# An antibody Fv against a Pseudomonadaceae phage tail assembly protein

The binder covers a mostly helical surface of a phage tail assembly protein from Pseudomonadaceae, where a hydrophobic patch adjoins a helix rich in alanines and acidic residues.

Target: MTEHSSKRWEGLSITGELQMGVYYSGLRHKTFTLRVPVAGDLVAAQELHPGAPFQMIMLEVYRRQLLSLGEIPTEAITTELLLGDLTESDLAIIADADAELEKKLAPPSAATPTGDESNTPSSATATG

Starting Fv: VH: QVQLVQSGAEVKKPGSSVKVSCKASGYSSLWNAYSWVRQAPGQGLEYLGYILPFLDKTNYNDKFKGRVTITADKSTSTAYMELSSLRSEDTAVYYCARGRYDYGFGPIGVWGQGTMVTVSS VL: DVVMTQSPLSLPVTLGQPASISCRSSQSLLRSDGNTLLYWFQQRPGQSPRRLIYKASKRDSGVPDRFSGSGSGTDFTLKISRVEAEDVGVYYCMQSIQEPFTFGQGTKLEIK

Co-folded model of the target and the binder:
Amino acid sequence: MTEHSSKRWEGLSITGELQMGVYYSGLRHKTFTLRVPVAGDLVAAQELHPGAPFQMIMLEVYRRQLLSLGEIPTEAITTELLLGDLTESDLAIIADADAELEKKLAPPSAATPTGDESNTPSSATATG
Amino acid sequence: QVQLVQSGAEVKKPGSSVKVSCKASGYSSLWNAYSWVRQAPGQGLEYLGYILPFLDKTNYNDKFKGRVTITADKSTSTAYMELSSLRSEDTAVYYCARGRYDYGFGPIGVWGQGTMVTVSS
Amino acid sequence: DVVMTQSPLSLPVTLGQPASISCRSSQSLLRSDGNTLLYWFQQRPGQSPRRLIYKASKRDSGVPDRFSGSGSGTDFTLKISRVEAEDVGVYYCMQSIQEPFTFGQGTKLEIK
């Protein structure tokens, strides 16, 4: 990953580890970095796979979000590679990482981990 | 954290229709669904359907036999539920809820404040 | 449709004591990806529901650790290790393995 690419996604990515990993050049690669999705990811996935099932569109968006997968060269992280070697359990791990990114990007709320819960009268701003 | 703000209470006559809106604030994942759930007075929760706005995918509970239409406007981050041919037993609080449809957190997560719909002759 | 059955439907509990709510589904909620698509919601009096648990056992953000979910297949349990006054309300389980999504009947938790 170039220094420019790393700076672009700083604070907008998450790392994780696959259970089985993806085989490439004699090794199974498990560690990944997943960036936040952008509008162009869905558009590109739909253009590349017109009329495809939901699961294919979702996989293509996740492929575009992968900044790294082990030591696999970025240009070699293709939908074909992932279709051939990602287990359903590993795909679920990527989806969980994407969901954690959504939580990181969410604005702070009254349901923060400190103090009262969001439904308590004192912190919920019951005046409306 | 996402907030879901619904339109205000409505009083309707039998045979008419009601359209409830649900506006989301904040960032939305591509995989978020907007689900609609109702609760008659003193009763439990009943699923009506959902929409995945970015994929234009909908699902409806067949119990309502096509009386429910769910739509969304991505530009305003607003989902809508329309219930037609209203009956007195449709009197309920109508909730919207948002959650991820994919492998993750489930389609019903954060809830709106609810919209009371009263059907009376 | 997947039928969700809760017990008990009414649960009086002494403050500070544990509470346990059961939910059974008419079919397995385990999906091929290893996730169990079972959720718990809390509805305090006069309020909207709030998600407590997803994937049968994962606490949602901001949910106190006195709440825990467990179970697999068709049998699930929500536990509150020490009931507090703010826990009064109705608790619902829900499944998302199959459309339409379905809820249990609800369990009303009250302080006795």

All structures and effects on binding are computed, not measured. Binder residues are marked heavy or light, and numbering runs sequentially along each chain. Each step modifies the baseline, the best design so far.

## Step 1: heavy Leu30→Phe, heavy Leu55→Val, light Gly34→Ile

Heavy Leu30 rests on target Leu42 and heavy Leu55 on target Phe54, while light Gly34 has no stable partner. The variant comes out far ahead in the prediction and becomes the baseline.

Heavy Phe30 spans target Pro37, Leu42 and Val61, heavy Val55 stays on target Phe54, and light Ile34 reaches target Ser89 and Ile93. Broader nonpolar contact probably helps, though no single change can be credited.

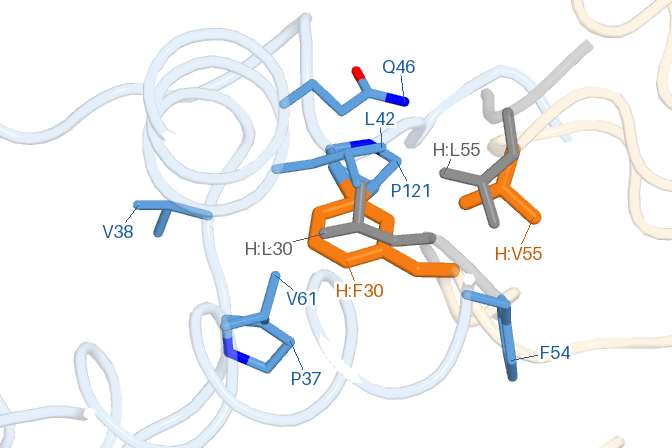
Heavy Leu30→Phe and Leu55→Val near target Pro37, Leu42, Phe54 and Val61, with old side chains gray, new ones orange and target residues blue. Only one of the repeated predictions is pictured each time, with dashes for its possible hydrogen bonds; some don't hold up in repeat predictions, and the text doesn't count them.

## Step 2: heavy Val55→Leu, Asp102→Trp, Gly104→His

Heavy Val55 touches target Phe54. In CDR-H3, heavy Asp102 hydrogen-bonds to target Tyr62 and contacts Met58 and Ala95, while heavy Gly104 grazes target Asp96. The prediction puts this variant far behind.

Heavy Leu55 retains target Phe54, heavy Trp102 keeps only target Met58, and heavy His104 finds no lasting contact. Trading a short hydrogen-bonding group for a bulky ring may contribute to the loss.

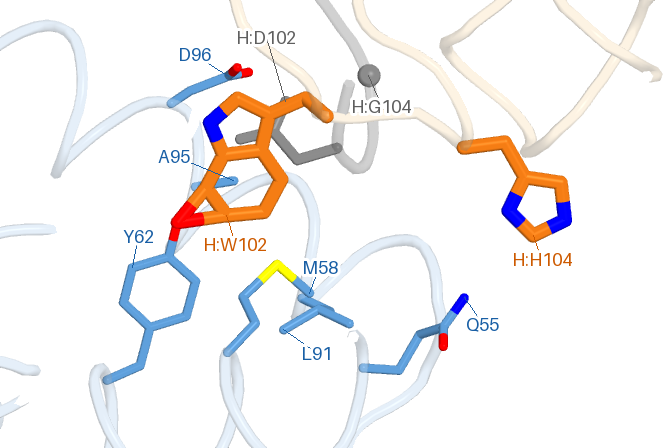
Heavy Asp102→Trp and Gly104→His near target Met58, Tyr62 and Asp96.

## Step 3: heavy Arg100→Gly, heavy Tyr103→Asp, light Ile34→Phe

Heavy Arg100 forms salt bridges with target Asp98 and Glu102. Heavy Tyr103 lies against target Met58, Leu91, Ala92 and Ala95, and light Ile34 against target Ser89 and Ile93. Together the changes come out far behind.

The variant cannot be placed reliably on the target. Removing a positive charge and adding a negative one beside an acidic helix is a plausible cause.

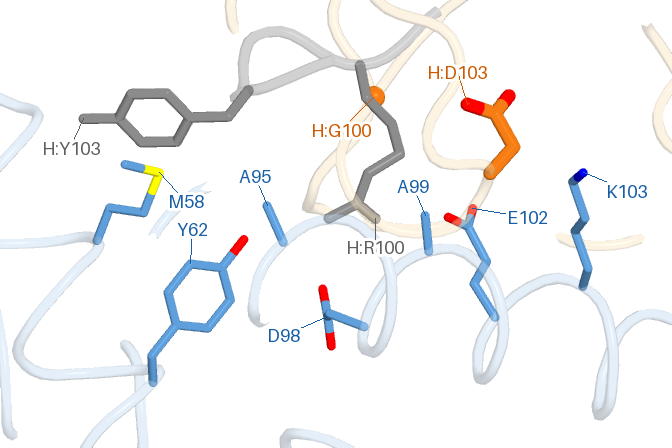
Heavy Arg100→Gly and Tyr103→Asp, overlaid on the baseline pose, near target Met58, Asp98 and Glu102.

## Step 4: heavy Leu52→Met

Heavy Leu52, in CDR-H2, sits against target Phe54. Methionine comes out ahead in the prediction and is carried forward.

It touches the same ring, while the binder shifts and heavy Arg100 adds packing against target Asp98. The flexible, unbranched side chain may let the interface settle better.

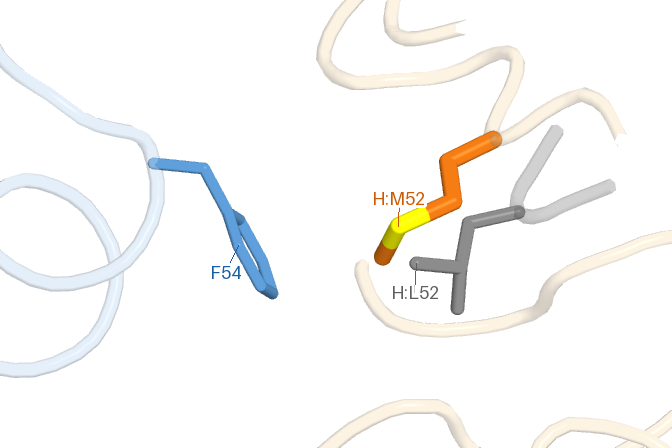
Heavy Leu52→Met beside target Phe54.

## Step 5: heavy Val55→Lys, heavy Arg100→Tyr, light Asn35→Trp

Heavy Val55 contacts target Phe54, heavy Arg100 pairs with target Asp98 and Glu102, and light Asn35 touches target Ala92. This combination falls far behind the baseline.

No dependable binding geometry emerges. As in step 3, losing the arginine is a suspect, but so are the added bulk and the lysine beside a hydrophobic patch.

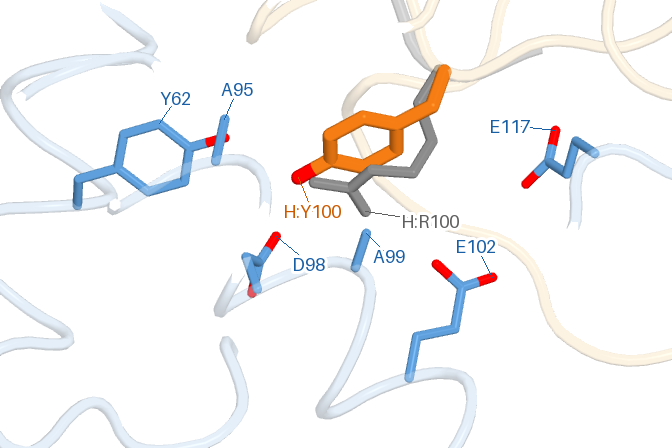
Heavy Arg100→Tyr, overlaid on the baseline pose, near target Asp98 and Glu102.

## Step 6: heavy Asn32→Tyr

Heavy Asn32, in CDR-H1, has no consistent target contact in the baseline. Tyrosine comes out about level and is not kept.

It packs against target Glu102 and hydrogen-bonds to it, but heavy Tyr27 loses contact with that glutamate. The gain and loss may cancel.

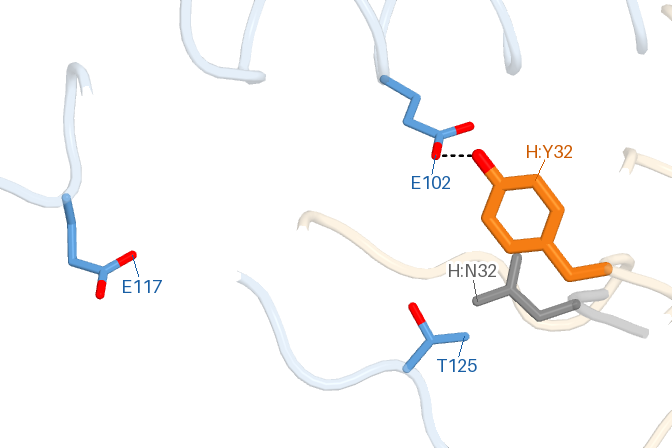
Heavy Asn32→Tyr near target Glu102.

## Step 7: heavy Tyr103→Phe

This change removes the hydroxyl from a ring resting on target Met58, Leu91 and Ala92. In the prediction, the variant comes out behind.

The ring still packs well, now against target Met58, Tyr62, Leu91 and Ala95. The hydroxyl seems to matter, but these contacts do not show why.

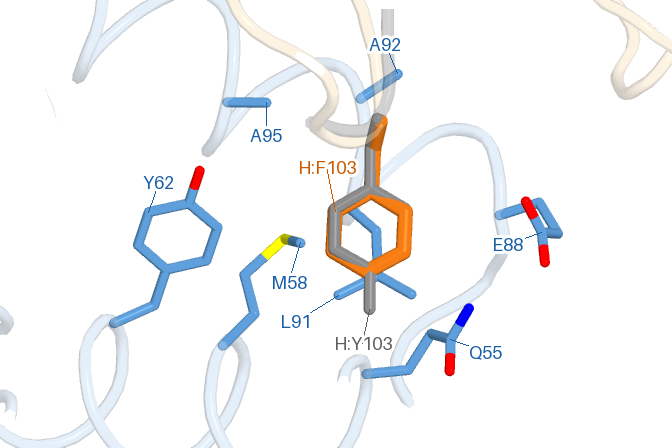
Heavy Tyr103→Phe among target Met58, Tyr62, Leu91 and Ala95.

## Step 8: light Ser61→Arg

Light Ser61, in CDR-L2, only brushes target Lys103. Arginine leaves the design behind the baseline.

It forms a salt bridge with target Asp116 but also approaches the positive Lys103. That repulsion, with packing lost at target Ser89, Ala92 and Ile93, probably outweighs the new pair.

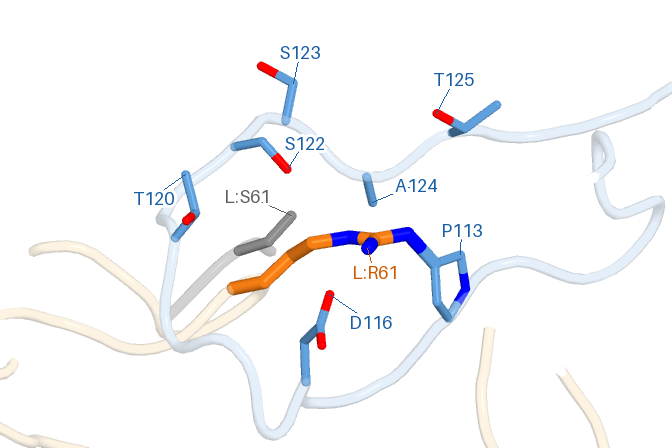
Light Ser61→Arg near target Pro113 and Asp116.

## Step 9: heavy Phe30→Leu, Tyr103→Gln, Gly109→Asn

Heavy Phe30 covers target Pro37, Val38, Leu42 and Val61, and heavy Tyr103 covers target Met58, Leu91 and Ala92. Heavy Gly109 has no regular partner. The variant lands far behind in the prediction.

Heavy Leu30 holds only target Pro37, heavy Gln103 gains target Ala95 but loses Met58, and heavy Asn109 adds no contact. Removing both rings likely leaves the hydrophobic patch poorly covered.

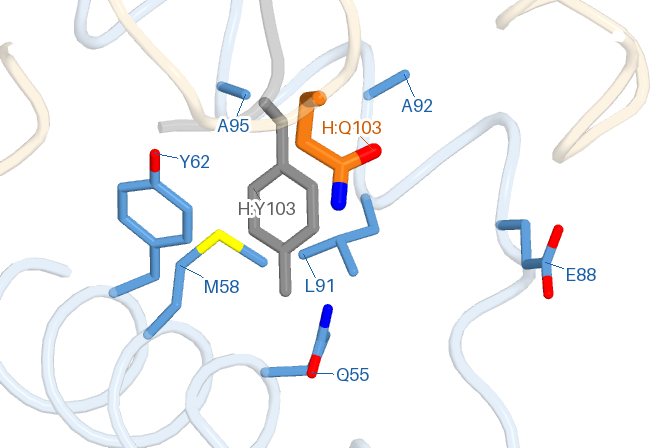
Heavy Tyr103→Gln near target Met58, Leu91, Ala92 and Ala95.

## Step 10: heavy Phe30→Leu, heavy Tyr103→Thr, light Asp60→Ser

The same two rings on the hydrophobic patch are replaced, along with light Asp60, which makes no persistent contact. Again the result is far behind.

Heavy Leu30 reaches only target Leu42, heavy Thr103 only target Ala95, and light Ser60 stays unengaged. Reduced packing is the likely cost, though the changes cannot be separated.

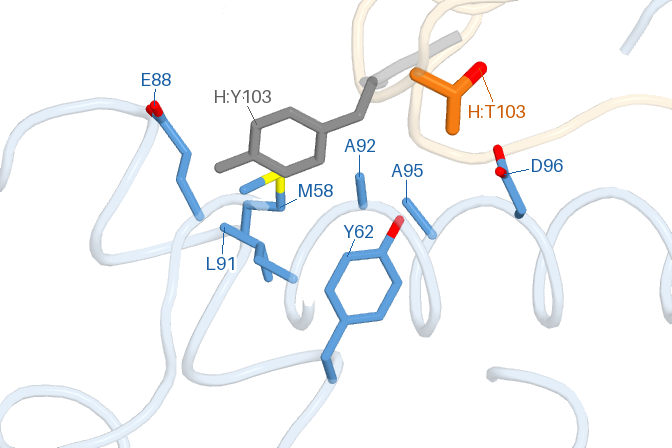
Heavy Tyr103→Thr near target Met58, Leu91 and Ala95.

## Step 11: heavy Gly106→Thr

Heavy Gly106, in CDR-H3, has no stable contact with the target. With threonine, the design comes out ahead in the prediction and becomes the baseline.

Threonine has no partner either, but the pose adjusts. Heavy Tyr103 gains a hydrogen bond to the backbone of target Leu59 and packing against Leu59 and Ala95, while some other loop contacts lapse. The benefit appears indirect, perhaps through a more constrained loop.

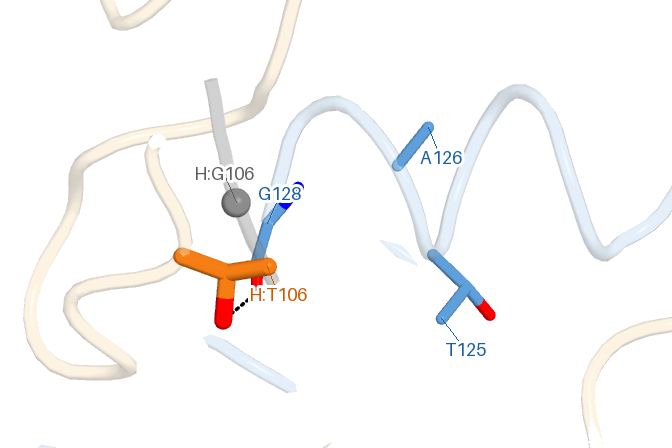
Heavy Gly106→Thr with target Thr125, Ala126 and Gly128.

## Step 12: light Asp33→Gly

Light Asp33, in CDR-L1, hydrogen-bonds to target Gln19 and Ser89. Glycine comes out behind.

Both bonds disappear, as does the one from heavy Tyr103 to target Leu59. Light Ser32 gains a bond to target Glu88, apparently too little to compensate.

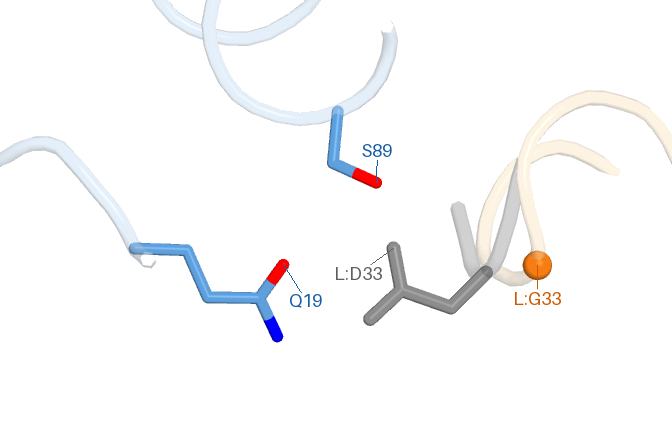
Light Asp33→Gly beside target Gln19 and Ser89.

## Step 13: heavy Tyr101→Asp, heavy Asp102→Gly, light Ser32→Thr

Heavy Tyr101 skims target Phe54, heavy Asp102 bonds to target Tyr62, and light Ser32 touches target Glu88. The prediction places the trio far behind.

The modelled complex is too uncertain to read. Losing the Tyr62 bond and putting a charge near the hydrophobic patch are possible causes.

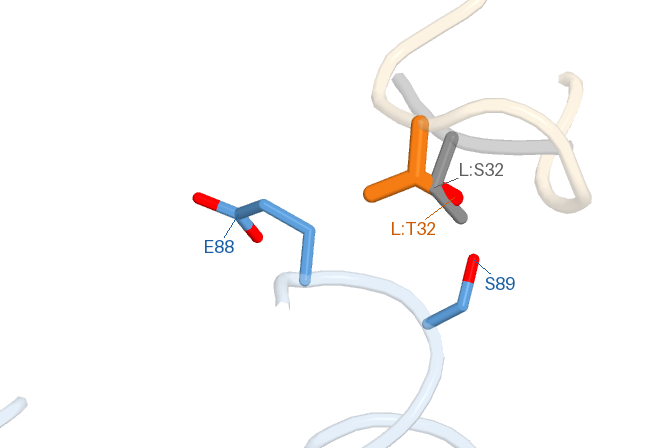
Light Ser32→Thr, overlaid on the baseline pose, near target Glu88 and Ser89.

## Step 14: heavy Asp102→Glu

This change adds one methylene to the aspartate that bonds to target Tyr62 and touches Ala95. The longer acid comes out behind in the prediction.

It loses both contacts and sits near the negative target Asp96, while heavy Trp31 also loses its bond to target Tyr62. The site seems to require aspartate's shorter reach.

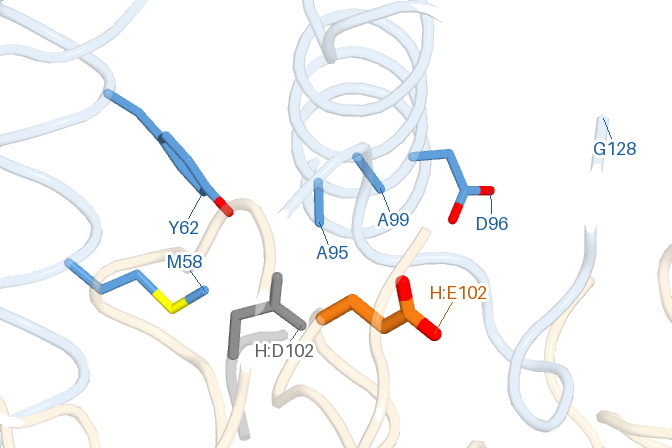
Heavy Asp102→Glu near target Tyr62, Ala95 and Asp96.

## Step 15: heavy Asp102→Asn, heavy Gly109→Ala, light Asp33→Tyr

Heavy Asp102 bonds to target Tyr62 and light Asp33 to target Gln19 and Ser89, while heavy Gly109 lacks a partner. This set finishes behind the baseline.

Heavy Asn102 keeps target Ala95 but bonds to Asp96 instead, and neither other new residue engages. Heavy Trp31 lets go of target Phe54 and Tyr62. Disrupted hydrogen bonding from both chains may explain the result.

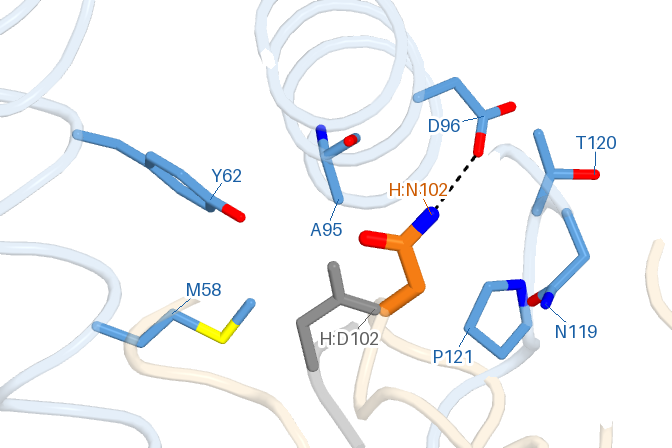
Heavy Asp102→Asn near target Tyr62, Ala95 and Asp96.

## Step 16: heavy Tyr27→Leu

Heavy Tyr27, in CDR-H1, lies against target loop residues Ala106 and Pro107. Leucine is roughly level in the prediction, so tyrosine stays.

Only the Ala106 contact remains, suggesting that this edge of the interface tolerates a smaller hydrophobic side chain.

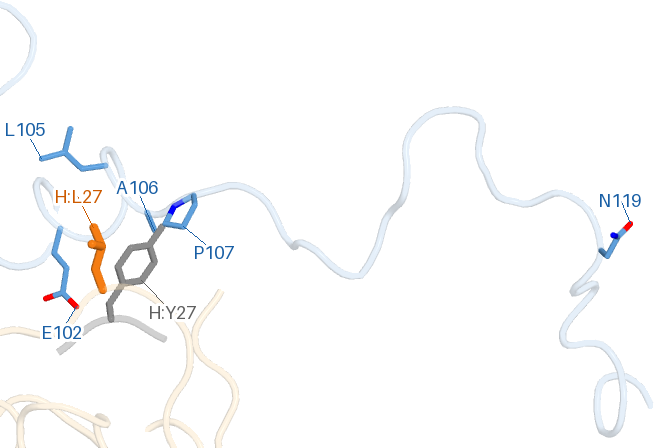
Heavy Tyr27→Leu near target Ala106 and Pro107.

## The resulting design

The best design combines heavy Leu30→Phe, Leu52→Met, Leu55→Val and Gly106→Thr with light Gly34→Ile. It comes out far ahead of the start in the prediction, with a confidently modelled interface.

Final Fv: VH: QVQLVQSGAEVKKPGSSVKVSCKASGYSSFWNAYSWVRQAPGQGLEYLGYIMPFVDKTNYNDKFKGRVTITADKSTSTAYMELSSLRSEDTAVYYCARGRYDYGFTPIGVWGQGTMVTVSS VL: DVVMTQSPLSLPVTLGQPASISCRSSQSLLRSDINTLLYWFQQRPGQSPRRLIYKASKRDSGVPDRFSGSGSGTDFTLKISRVEAEDVGVYYCMQSIQEPFTFGQGTKLEIK

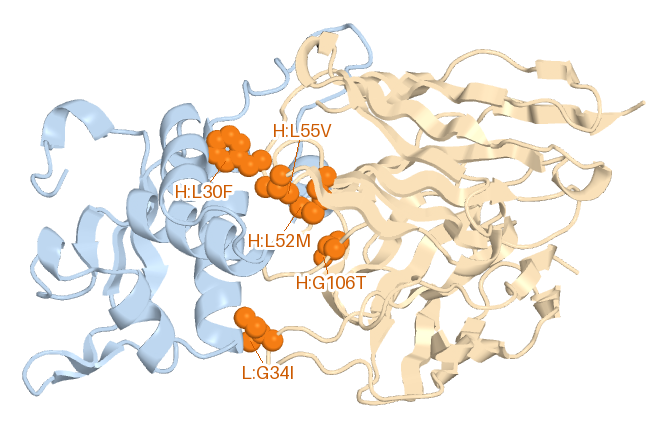
The final complex, with the target pale blue, the binder pale orange and side chains that differ from the start as orange spheres.

## What this target wants

The predictions favor broad coverage of the hydrophobic patch: aromatic rings at heavy 30 and 31, methionine at heavy 52 against target Phe54, and tyrosine, hydroxyl included, at heavy 103 against target Met58 and Leu91. Threonine at heavy 106 appears to help indirectly, and light Ile34 adds packing, though its contribution is never isolated.

The favored polar contacts are heavy Asp102 with target Tyr62 and light Asp33 with target Gln19 and Ser89. Heavy Arg100, light Arg31 and light Lys55 complement the acidic helix, although only Arg100 is tested, always alongside other changes.

The predictions argue against shrinking the central rings, replacing those two aspartates or bringing like charges together. A new contact is worth little if it displaces an existing one.